The target was bacterial thioredoxin, a small protein that reduces disulfide bonds in other proteins. Its site comprised a tryptophan-bearing loop and a neighbouring stretch of helix and loops in which hydrophobic side chains lay among acidic ones.

Target sequence: MIDVKDMDEYLGLIKSSKAVCALFTAQWCPDCQALKPIMPDLEEEYKEVCDFISLDRDAFIDLCQEKDIYGIPSFIVFQDGLELGRFVSKDAKTKAEIDAFLKKTLKI

Starting sequence of the 86-residue minibinder: GGVEGMSERELREEARRLRREIDALLAFAEEAFREYLEERRRAESPEEVDERYYREMREDSERQDELLRQYFEVKRELKRRRAARQ

Folding the sequences together gives this model.
Amino acid sequence: MIDVKDMDEYLGLIKSSKAVCALFTAQWCPDCQALKPIMPDLEEEYKEVCDFISLDRDAFIDLCQEKDIYGIPSFIVFQDGLELGRFVSKDAKTKAEIDAFLKKTLKI
Amino acid sequence: GGVEGMSERELREEARRLRREIDALLAFAEEAFREYLEERRRAESPEEVDERYYREMREDSERQDELLRQYFEVKRELKRRRAARQ
């Protein structure tokens, strides 16, 4: 998973013709840390249809403000620079919920 | 909300104030996380350190969420007024 370091990299990555799922996180966030063990499984399961990137919400506060993302961990799927769907809230998220979100958003 | 009743000058001042508070809380949270990692590394029972840290951070998380909510609300209203002038 690519840890995005700045806006230019973010903008370049979301323009991909292959779908890109952006995970918004923070190191201090316990619900975000709970995702760490399951993310490799998700990346492997969806590798043929979706790439995964991570953004530090605290380093991207203005982007998060523009996209109305104040809760973490949160997921947004992009393709060709367009937002296909989002799973945004401050609640903890389970693997089953993330699977359901991805299948619905990617139409699989 | 009160943002509809604020002047544009008041909104900009409030945005700056809120951003300063958010930045200060983030600096505190970053230091707290660094200290937690050191404690966890030395701990006989890392699970107990994890439990205490995340219990404590839940309280701070509520304050941070509220500051961000207010900041986003102010910034959204400023953007709405700018769009209305175009």
């Amino acid at each position: 998973m690519i840890d995005v370091k700045d806006m230019d990299e973010y903008l370049g990555l979301i323009k991909s013709s292959k779908a890109v799922c952006a995970l918004f996180t923070a190191q201090w966030c316990p619900d975000c840390q709970a995702l760490k063990p399951i993310m490799p499984d998700l990346e492997e399961e969806y590798k043929e249809v979706c790439d995964f990137i991570s953004l530090d919400r605290d380093a991207f506060i203005d982007l998060c403000q523009e996209k109305d993302i104040y809760g973490i961990p949160s997921f947004i799927v992009f393709q060709d620079g367009l937002e296909l769907g989002r799973f945004v809230s401050k609640d903890a998220k389970t693997k089953a919920e993330i699977d359901a979100f991805l299948k619905k958003t990617l139409k699989i | 909300g009160g943002v509809e009743g604020m002047s544009e000058r008041e909104l900009r001042e409030e945005a700056r104030r809120l951003r300063r508070e958010i930045d200060a809380l983030l600096a505190f949270a970053e230091e707290a996380f660094r200290e937690y990692l050191e404690e966890r590394r030395r701990a006989e029972s890392p699970e107990e350190v994890d439990e205490r840290y995340y219990r404590e951070m839940r309280e701070d998380s509520e304050r941070q969420d509220e500051l961000l909510r207010q900041y986003f609300e102010v910034k959204r209203e400023l953007k709405r007024r700018r769009a209305a002038r175009q």

The binder met this site with two helices. From helix 1, R19 formed a salt bridge with target D62 and lay against target I61, while L26, A29 and F33 contacted target D58, W28 and Q27, respectively. Helix 2 ran from target W28 and P30 to the region around target Q65 and Y70, where binder F72 rested and binder R76 and K79 paired with target D68 and E66. All structures and effects on binding were computed rather than measured. Each round altered the best design so far, termed the template.

In round 1, L26->I/S61->T improved predicted binding. On helix 1, I26 kept the leucine's contact with target D58, and on helix 2, T61 only grazed target W28, as the serine had. Elsewhere, binder Y53 gained a hydrogen bond to the backbone of target W28 and binder F33 reached target Q33, although binder E30 came close to the like-charged target D58. The β-branched side chains may therefore have acted indirectly, by adjusting how the helices sat. Both changes entered the template.

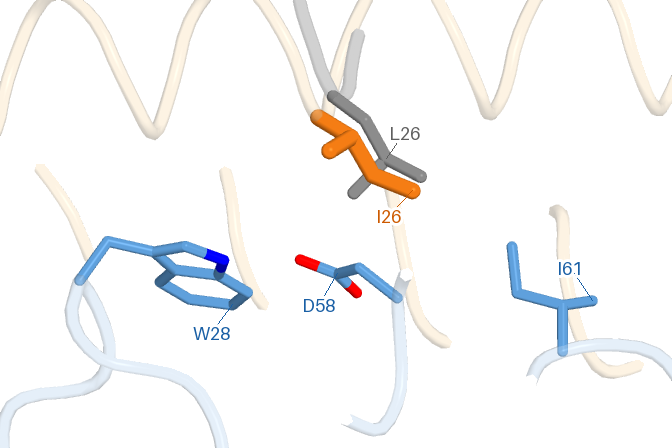
L26->I beside target W28, D58 and I61, with the old side chain in gray, the new one in orange and target residues in blue. The close-ups each come from a single predicted structure, whose polar contacts are dashed; the text follows the consensus of the predictions, so the two can differ.

Round 2 introduced I22->V/A29->I on helix 1 and left predicted binding essentially unchanged. Binder position 22 remained at the fringe of target I61, and I29 lay against target W28 as the alanine had. That tryptophan gained a contact with binder T61 but lost those with binder Y53 and M57, suggesting that packing was merely redistributed. The template was retained.

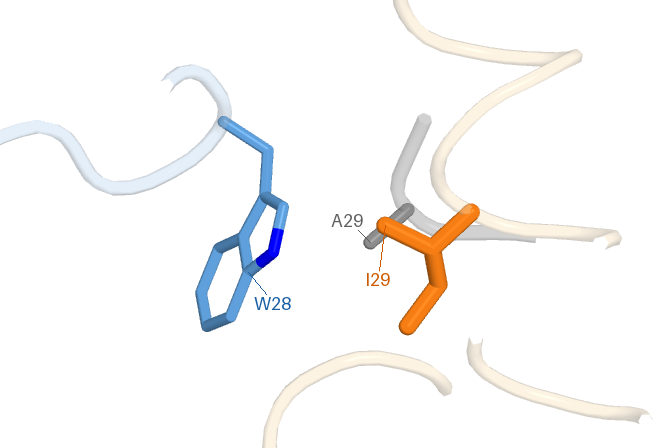
A29->I beside target W28.

With R19->F/F72->N in round 3, the modelled interaction became much weaker, and the binder could not be placed reliably. Phenylalanine could not reproduce the arginine's salt bridge to target D62, and the small, polar asparagine replaced a ring that had covered target C64, Q65 and Y70. Either loss could have been responsible, and the pair was discarded.

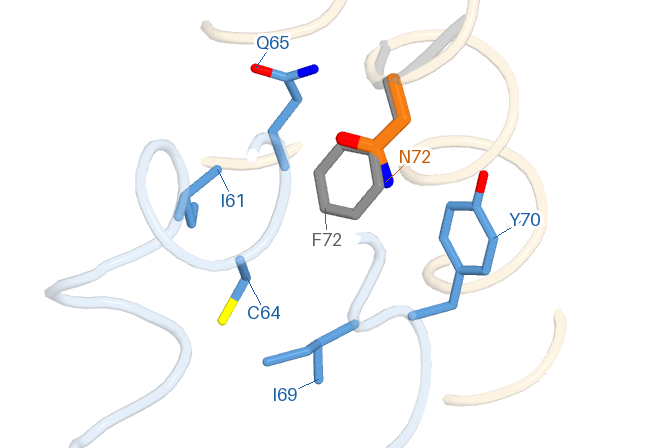
F72->N superimposed on the template's pose, with target I61, C64, Q65, I69 and Y70.

Round 4 tested T61->I/L68->Y on helix 2, with no appreciable effect on predicted binding. The new isoleucine settled against target W28 and P30. The tyrosine kept the leucine's contact with target R57, extended to target I61 and Y70, and formed a hydrogen bond with target D58. The added contacts did not explain the neutral result, and neither change was kept.

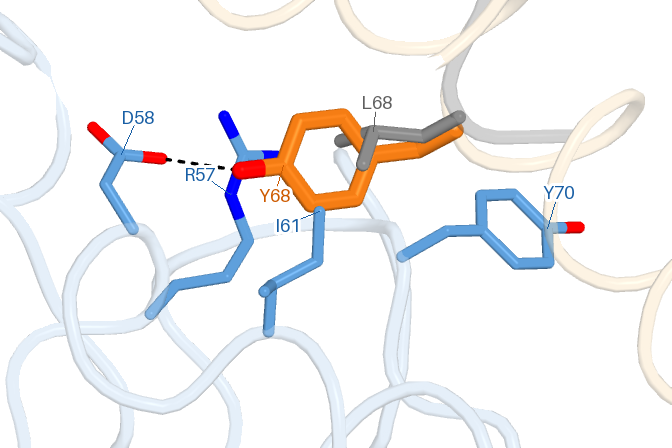
L68->Y among target R57, D58, I61 and Y70.

In round 5, I26->K/E30->Y/Q64->W was predicted to impair binding severely. The binder adopted a different pose, in which K26 paired with target D31 and Y30 met target Y70, G71 and K90, whereas both positions had previously faced target D58. On helix 2, Q64 had contacted target W28 and hydrogen-bonded to target R57, but the bulkier tryptophan lay on target P30 instead. The new contacts apparently did not compensate for the original arrangement, and the template stood.

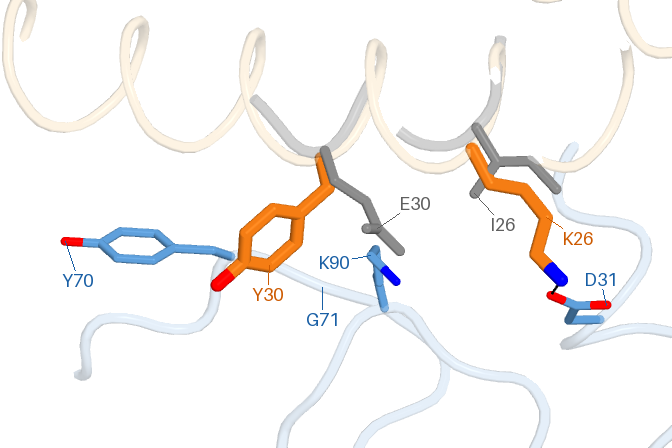
E30->Y and I26->K with target D31, Y70, G71 and K90, the template being overlaid on the new pose.

Round 6, R19->H/R76->Q, sharply reduced predicted binding. The shorter, largely neutral histidine made no lasting contact where the arginine had engaged target I61 and D62, and Q76 only brushed target Q65 and D68. Each helix had thus lost a salt bridge to the acidic surface, a plausible cause of the decline. The variant was rejected.

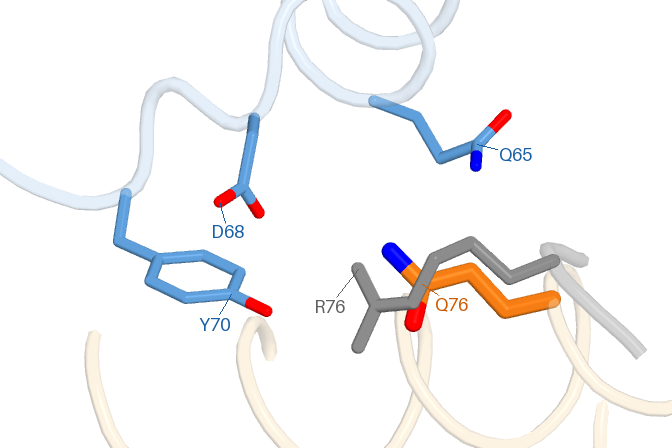
R76->Q near target Q65, D68 and Y70.

After E30->K/Y54->R in round 7, the modelled interaction grew stronger. On helix 1, lysine replaced a carboxylate that had sat near target D58, though it touched that residue and target W28 only lightly. On helix 2, R54 rested on target P30 as the tyrosine had. Relief of repulsion and a more positive charge opposite an acidic site offered a likely explanation, but the individual effects were not separated. Both changes were carried forward.

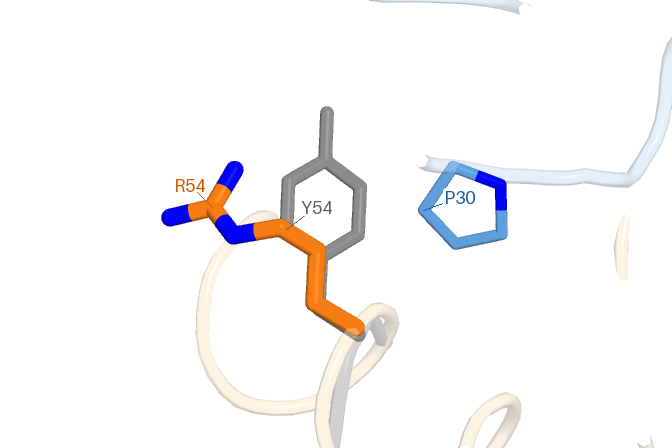
Y54->R beside target P30.

Round 8 combined A29->L/R76->Q, and predicted binding stayed about the same. Binder L29 maintained the contact with target W28, while Q76 exchanged the salt bridge to target D68 for hydrogen bonds to target D68 and Y70. The charge at binder position 76 thus appeared dispensable here, pointing to the loss of binder R19 as the likelier problem in round 6. The template was not altered.

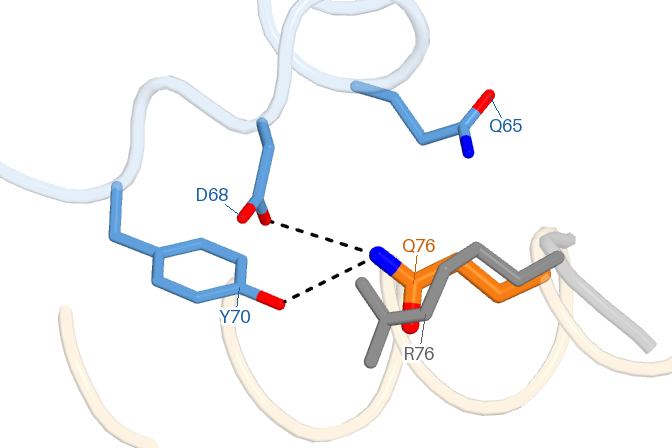
R76->Q with target Q65, D68 and Y70.

In round 9, R19->E/Q64->N/D65->L greatly reduced predicted binding, and no dependable pose emerged. In the template's arrangement, binder E19 would have faced the like-charged target D62, and the shorter N64 might have failed to reach target R57. Leucine also removed a helix 2 carboxylate that had lain against target K90. These possible causes could not be distinguished, and all three changes were dropped.

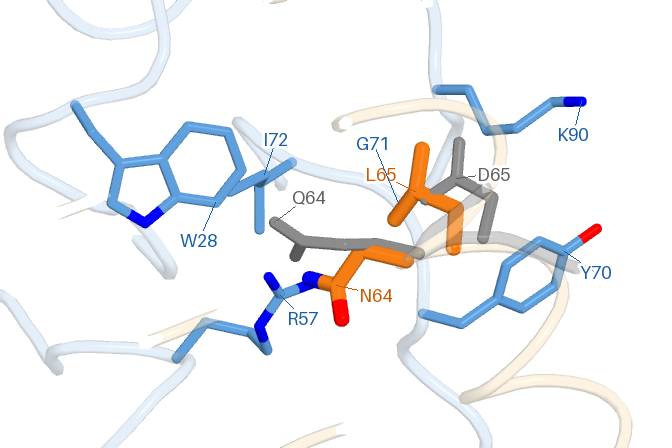
D65->L and Q64->N superimposed on the template's pose, with target W28, R57, Y70, G71, I72 and K90.

The changes of round 10, L37->W/F72->L, made the modelled interaction far weaker. Position 37 on helix 1 had no persistent target contact with either side chain. Binder L72 still met target Q65 and Y70 but lacked the ring's contacts with target C64, D68 and I69, and binder R19 lost its packing against target I61. Poorer coverage of this patch may have been responsible, although an indirect effect of the tryptophan could not be excluded. Neither change was adopted.

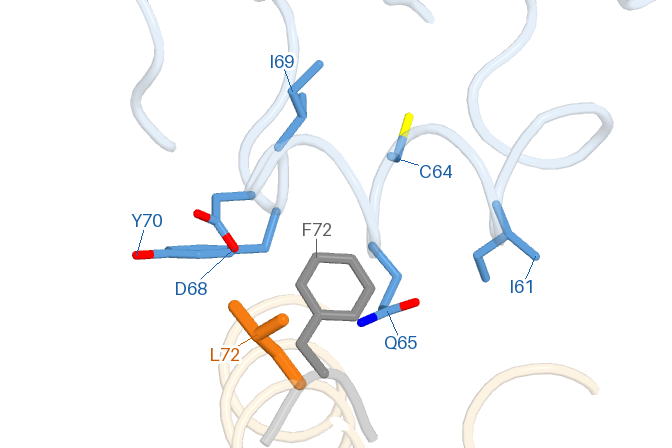
F72->L among target I61, C64, Q65, D68, I69 and Y70.

Round 11 placed Y53->L/Q64->L on helix 2 without noticeably shifting predicted binding. L53 gave up the tyrosine's hydrogen bond to the target W28 backbone and its contact with target P30. L64 stayed against target W28 but could not hydrogen-bond to target R57. These bonds were perhaps worth little, or were offset by new packing of binder K30 and L68 against target D58 and R57. The template remained in place.

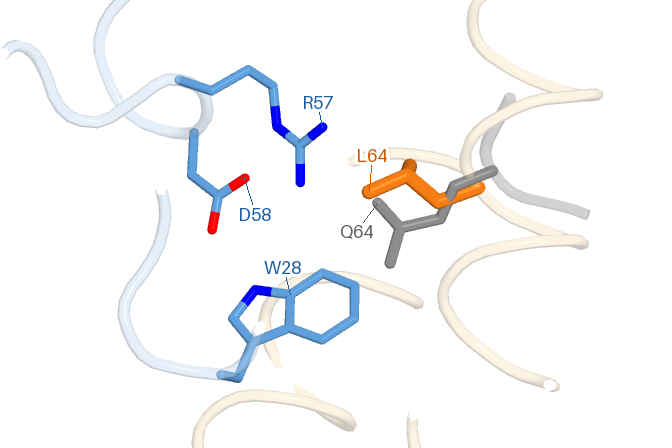
Q64->L near target W28, R57 and D58.

For R19->M/A29->P/M57->V in round 12, predicted binding was drastically reduced, and the complex could not be modelled with confidence. Methionine removed the charge that had paired with target D62. Proline, which lacks a backbone amide hydrogen, may have distorted helix 1 beside target W28, and valine offered less reach than binder M57, which had spanned target W28 and P30. The set was discarded without any one cause being isolated.

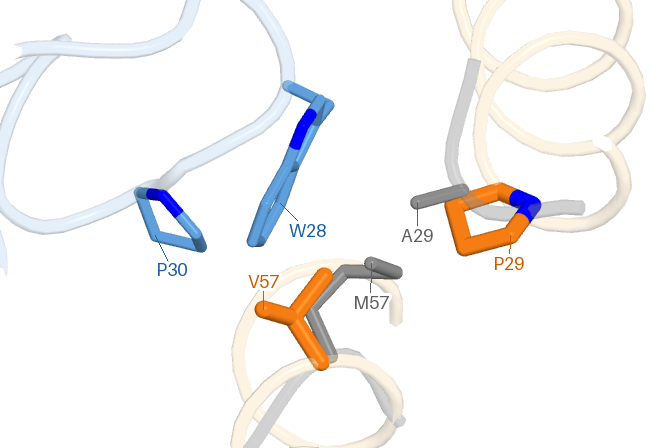
M57->V and A29->P superimposed on the template's pose, with target W28 and P30.

In round 13, R12->E/F33->Y/E62->D left the modelled interaction about as strong as before. Binder positions 12 and 62, on helices 1 and 2, had no stable contact with the target before or after. Y33 lay against target Q27 and W28 just as the phenylalanine had, suggesting that either ring sufficed. The variant was not taken forward.

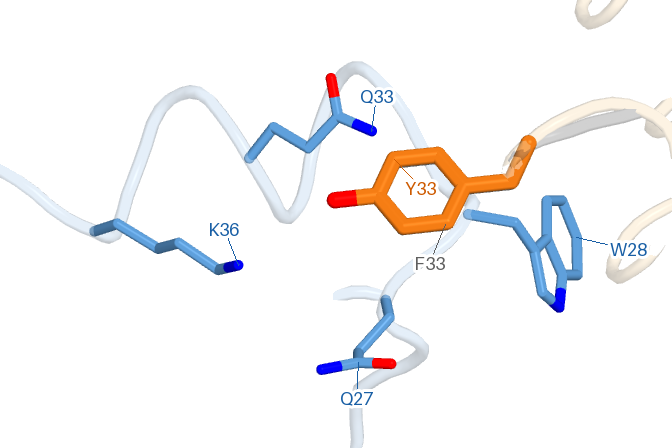
F33->Y with target Q27, W28, Q33 and K36.

Round 14 brought F33->Y/D65->A/Y71->Q, which was predicted to improve binding. Y33 again preserved the contacts with target Q27 and W28. On helix 2, A65 touched target Y70 in addition to K90, and Q71 lay against target Q65, whereas the tyrosine had only skimmed target I61 and D62. Binder I26 took over from R19 in contacting target I61, binder K30 settled against target D58, and binder R76 lost its salt bridge. Given round 13, the benefit more probably came from helix 2, where smaller, uncharged side chains may have allowed a closer fit. All three changes joined the template.

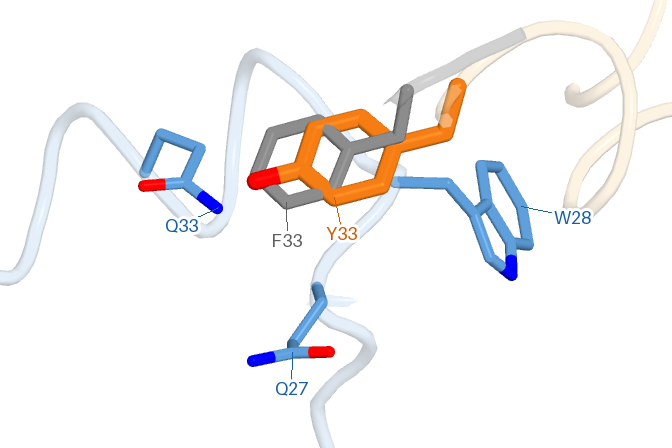
F33->Y beside target Q27, W28 and Q33.

With M57->L/L68->M/F72->I on helix 2 in round 15, the modelled interaction became weaker. L57 contacted target W28 as well as P30, and M68 reached beyond target Y70 to target I61 and Q65, making a backbone hydrogen bond with the latter. I72 met target Q65 where the phenylalanine had met target D68. Despite further polar contacts, including a salt bridge from binder R54 to target D31, binder A29 and Q64 left target W28 and binder I26 left target I61. These losses may have outweighed the gains, and the template was kept.

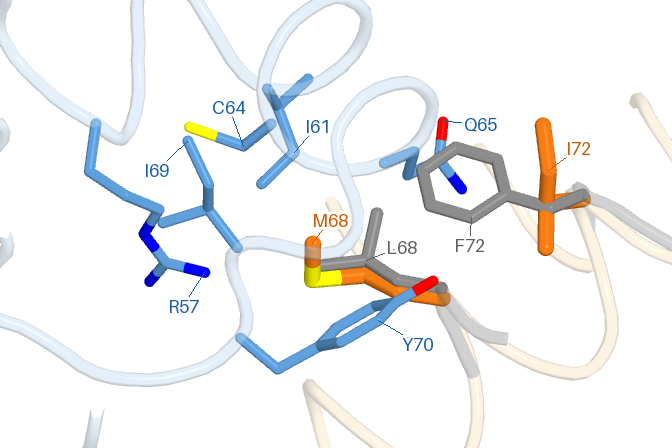
L68->M and F72->I with target R57, I61, C64, Q65, I69 and Y70, the template being overlaid on the new pose.

Round 16 examined Q71->D/F72->I, and predicted binding was effectively unchanged. Binder D71 made only marginal contact with target Q65, but I72 lay against target Q65, D68 and Y70, and binder R76 regained its salt bridge to target D68. An aromatic ring at binder position 72 therefore seemed unnecessary in this setting. The pair was not adopted.

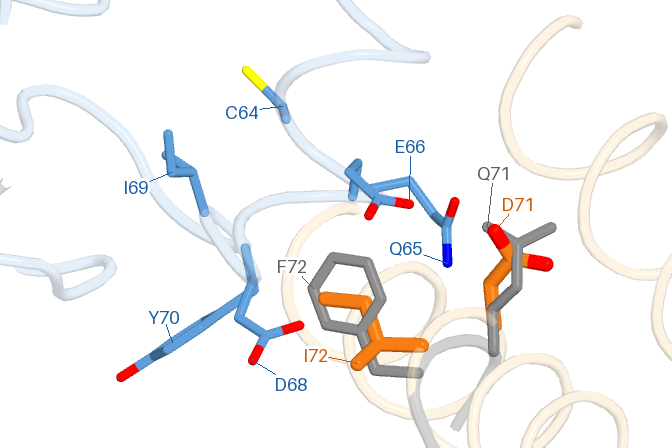
F72->I and Q71->D among target C64, Q65, E66, D68, I69 and Y70.

The best design was that of round 14, which carried L26->I/E30->K/F33->Y/Y54->R/S61->T/D65->A/Y71->Q. Its predicted binding was greatly improved over the start, and its interface was modelled with confidence.

Final sequence: GGVEGMSERELREEARRLRREIDALIAFAKEAYREYLEERRRAESPEEVDERYRREMREDTERQAELLRQQFEVKRELKRRRAARQ

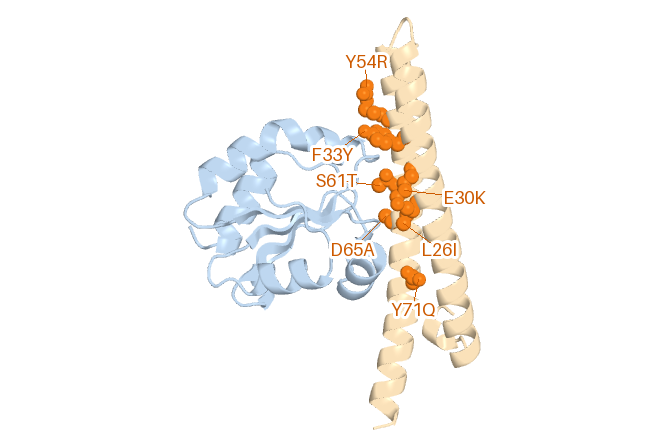
The whole final complex, with the target in pale blue, the binder in pale orange and side chains that differ from the start as orange spheres.

Overall, the predictions favoured a binder that enclosed the target's W28 region while complementing the nearby acidic surface. On helix 1, this meant arginine at 19 for target D62, isoleucine at 26 for target D58 and I61, lysine rather than glutamate at 30, and an aliphatic residue at 29 and an aromatic one at 33 for target W28. On helix 2, Y53, R54 and M57 covered target P30, glutamine or leucine at 64 met target W28, and alanine at 65 with glutamine at 71 suited target Y70 and Q65, alongside a sizeable hydrophobic residue at 72. The predictions disfavoured every variant lacking binder R19, as well as those with asparagine or leucine at 72, proline at 29, or bulky aromatics at 30 and 64, although each was tested only alongside other changes. Added contacts alone did not ensure stronger predicted binding, particularly when existing packing around target W28 was lost in exchange.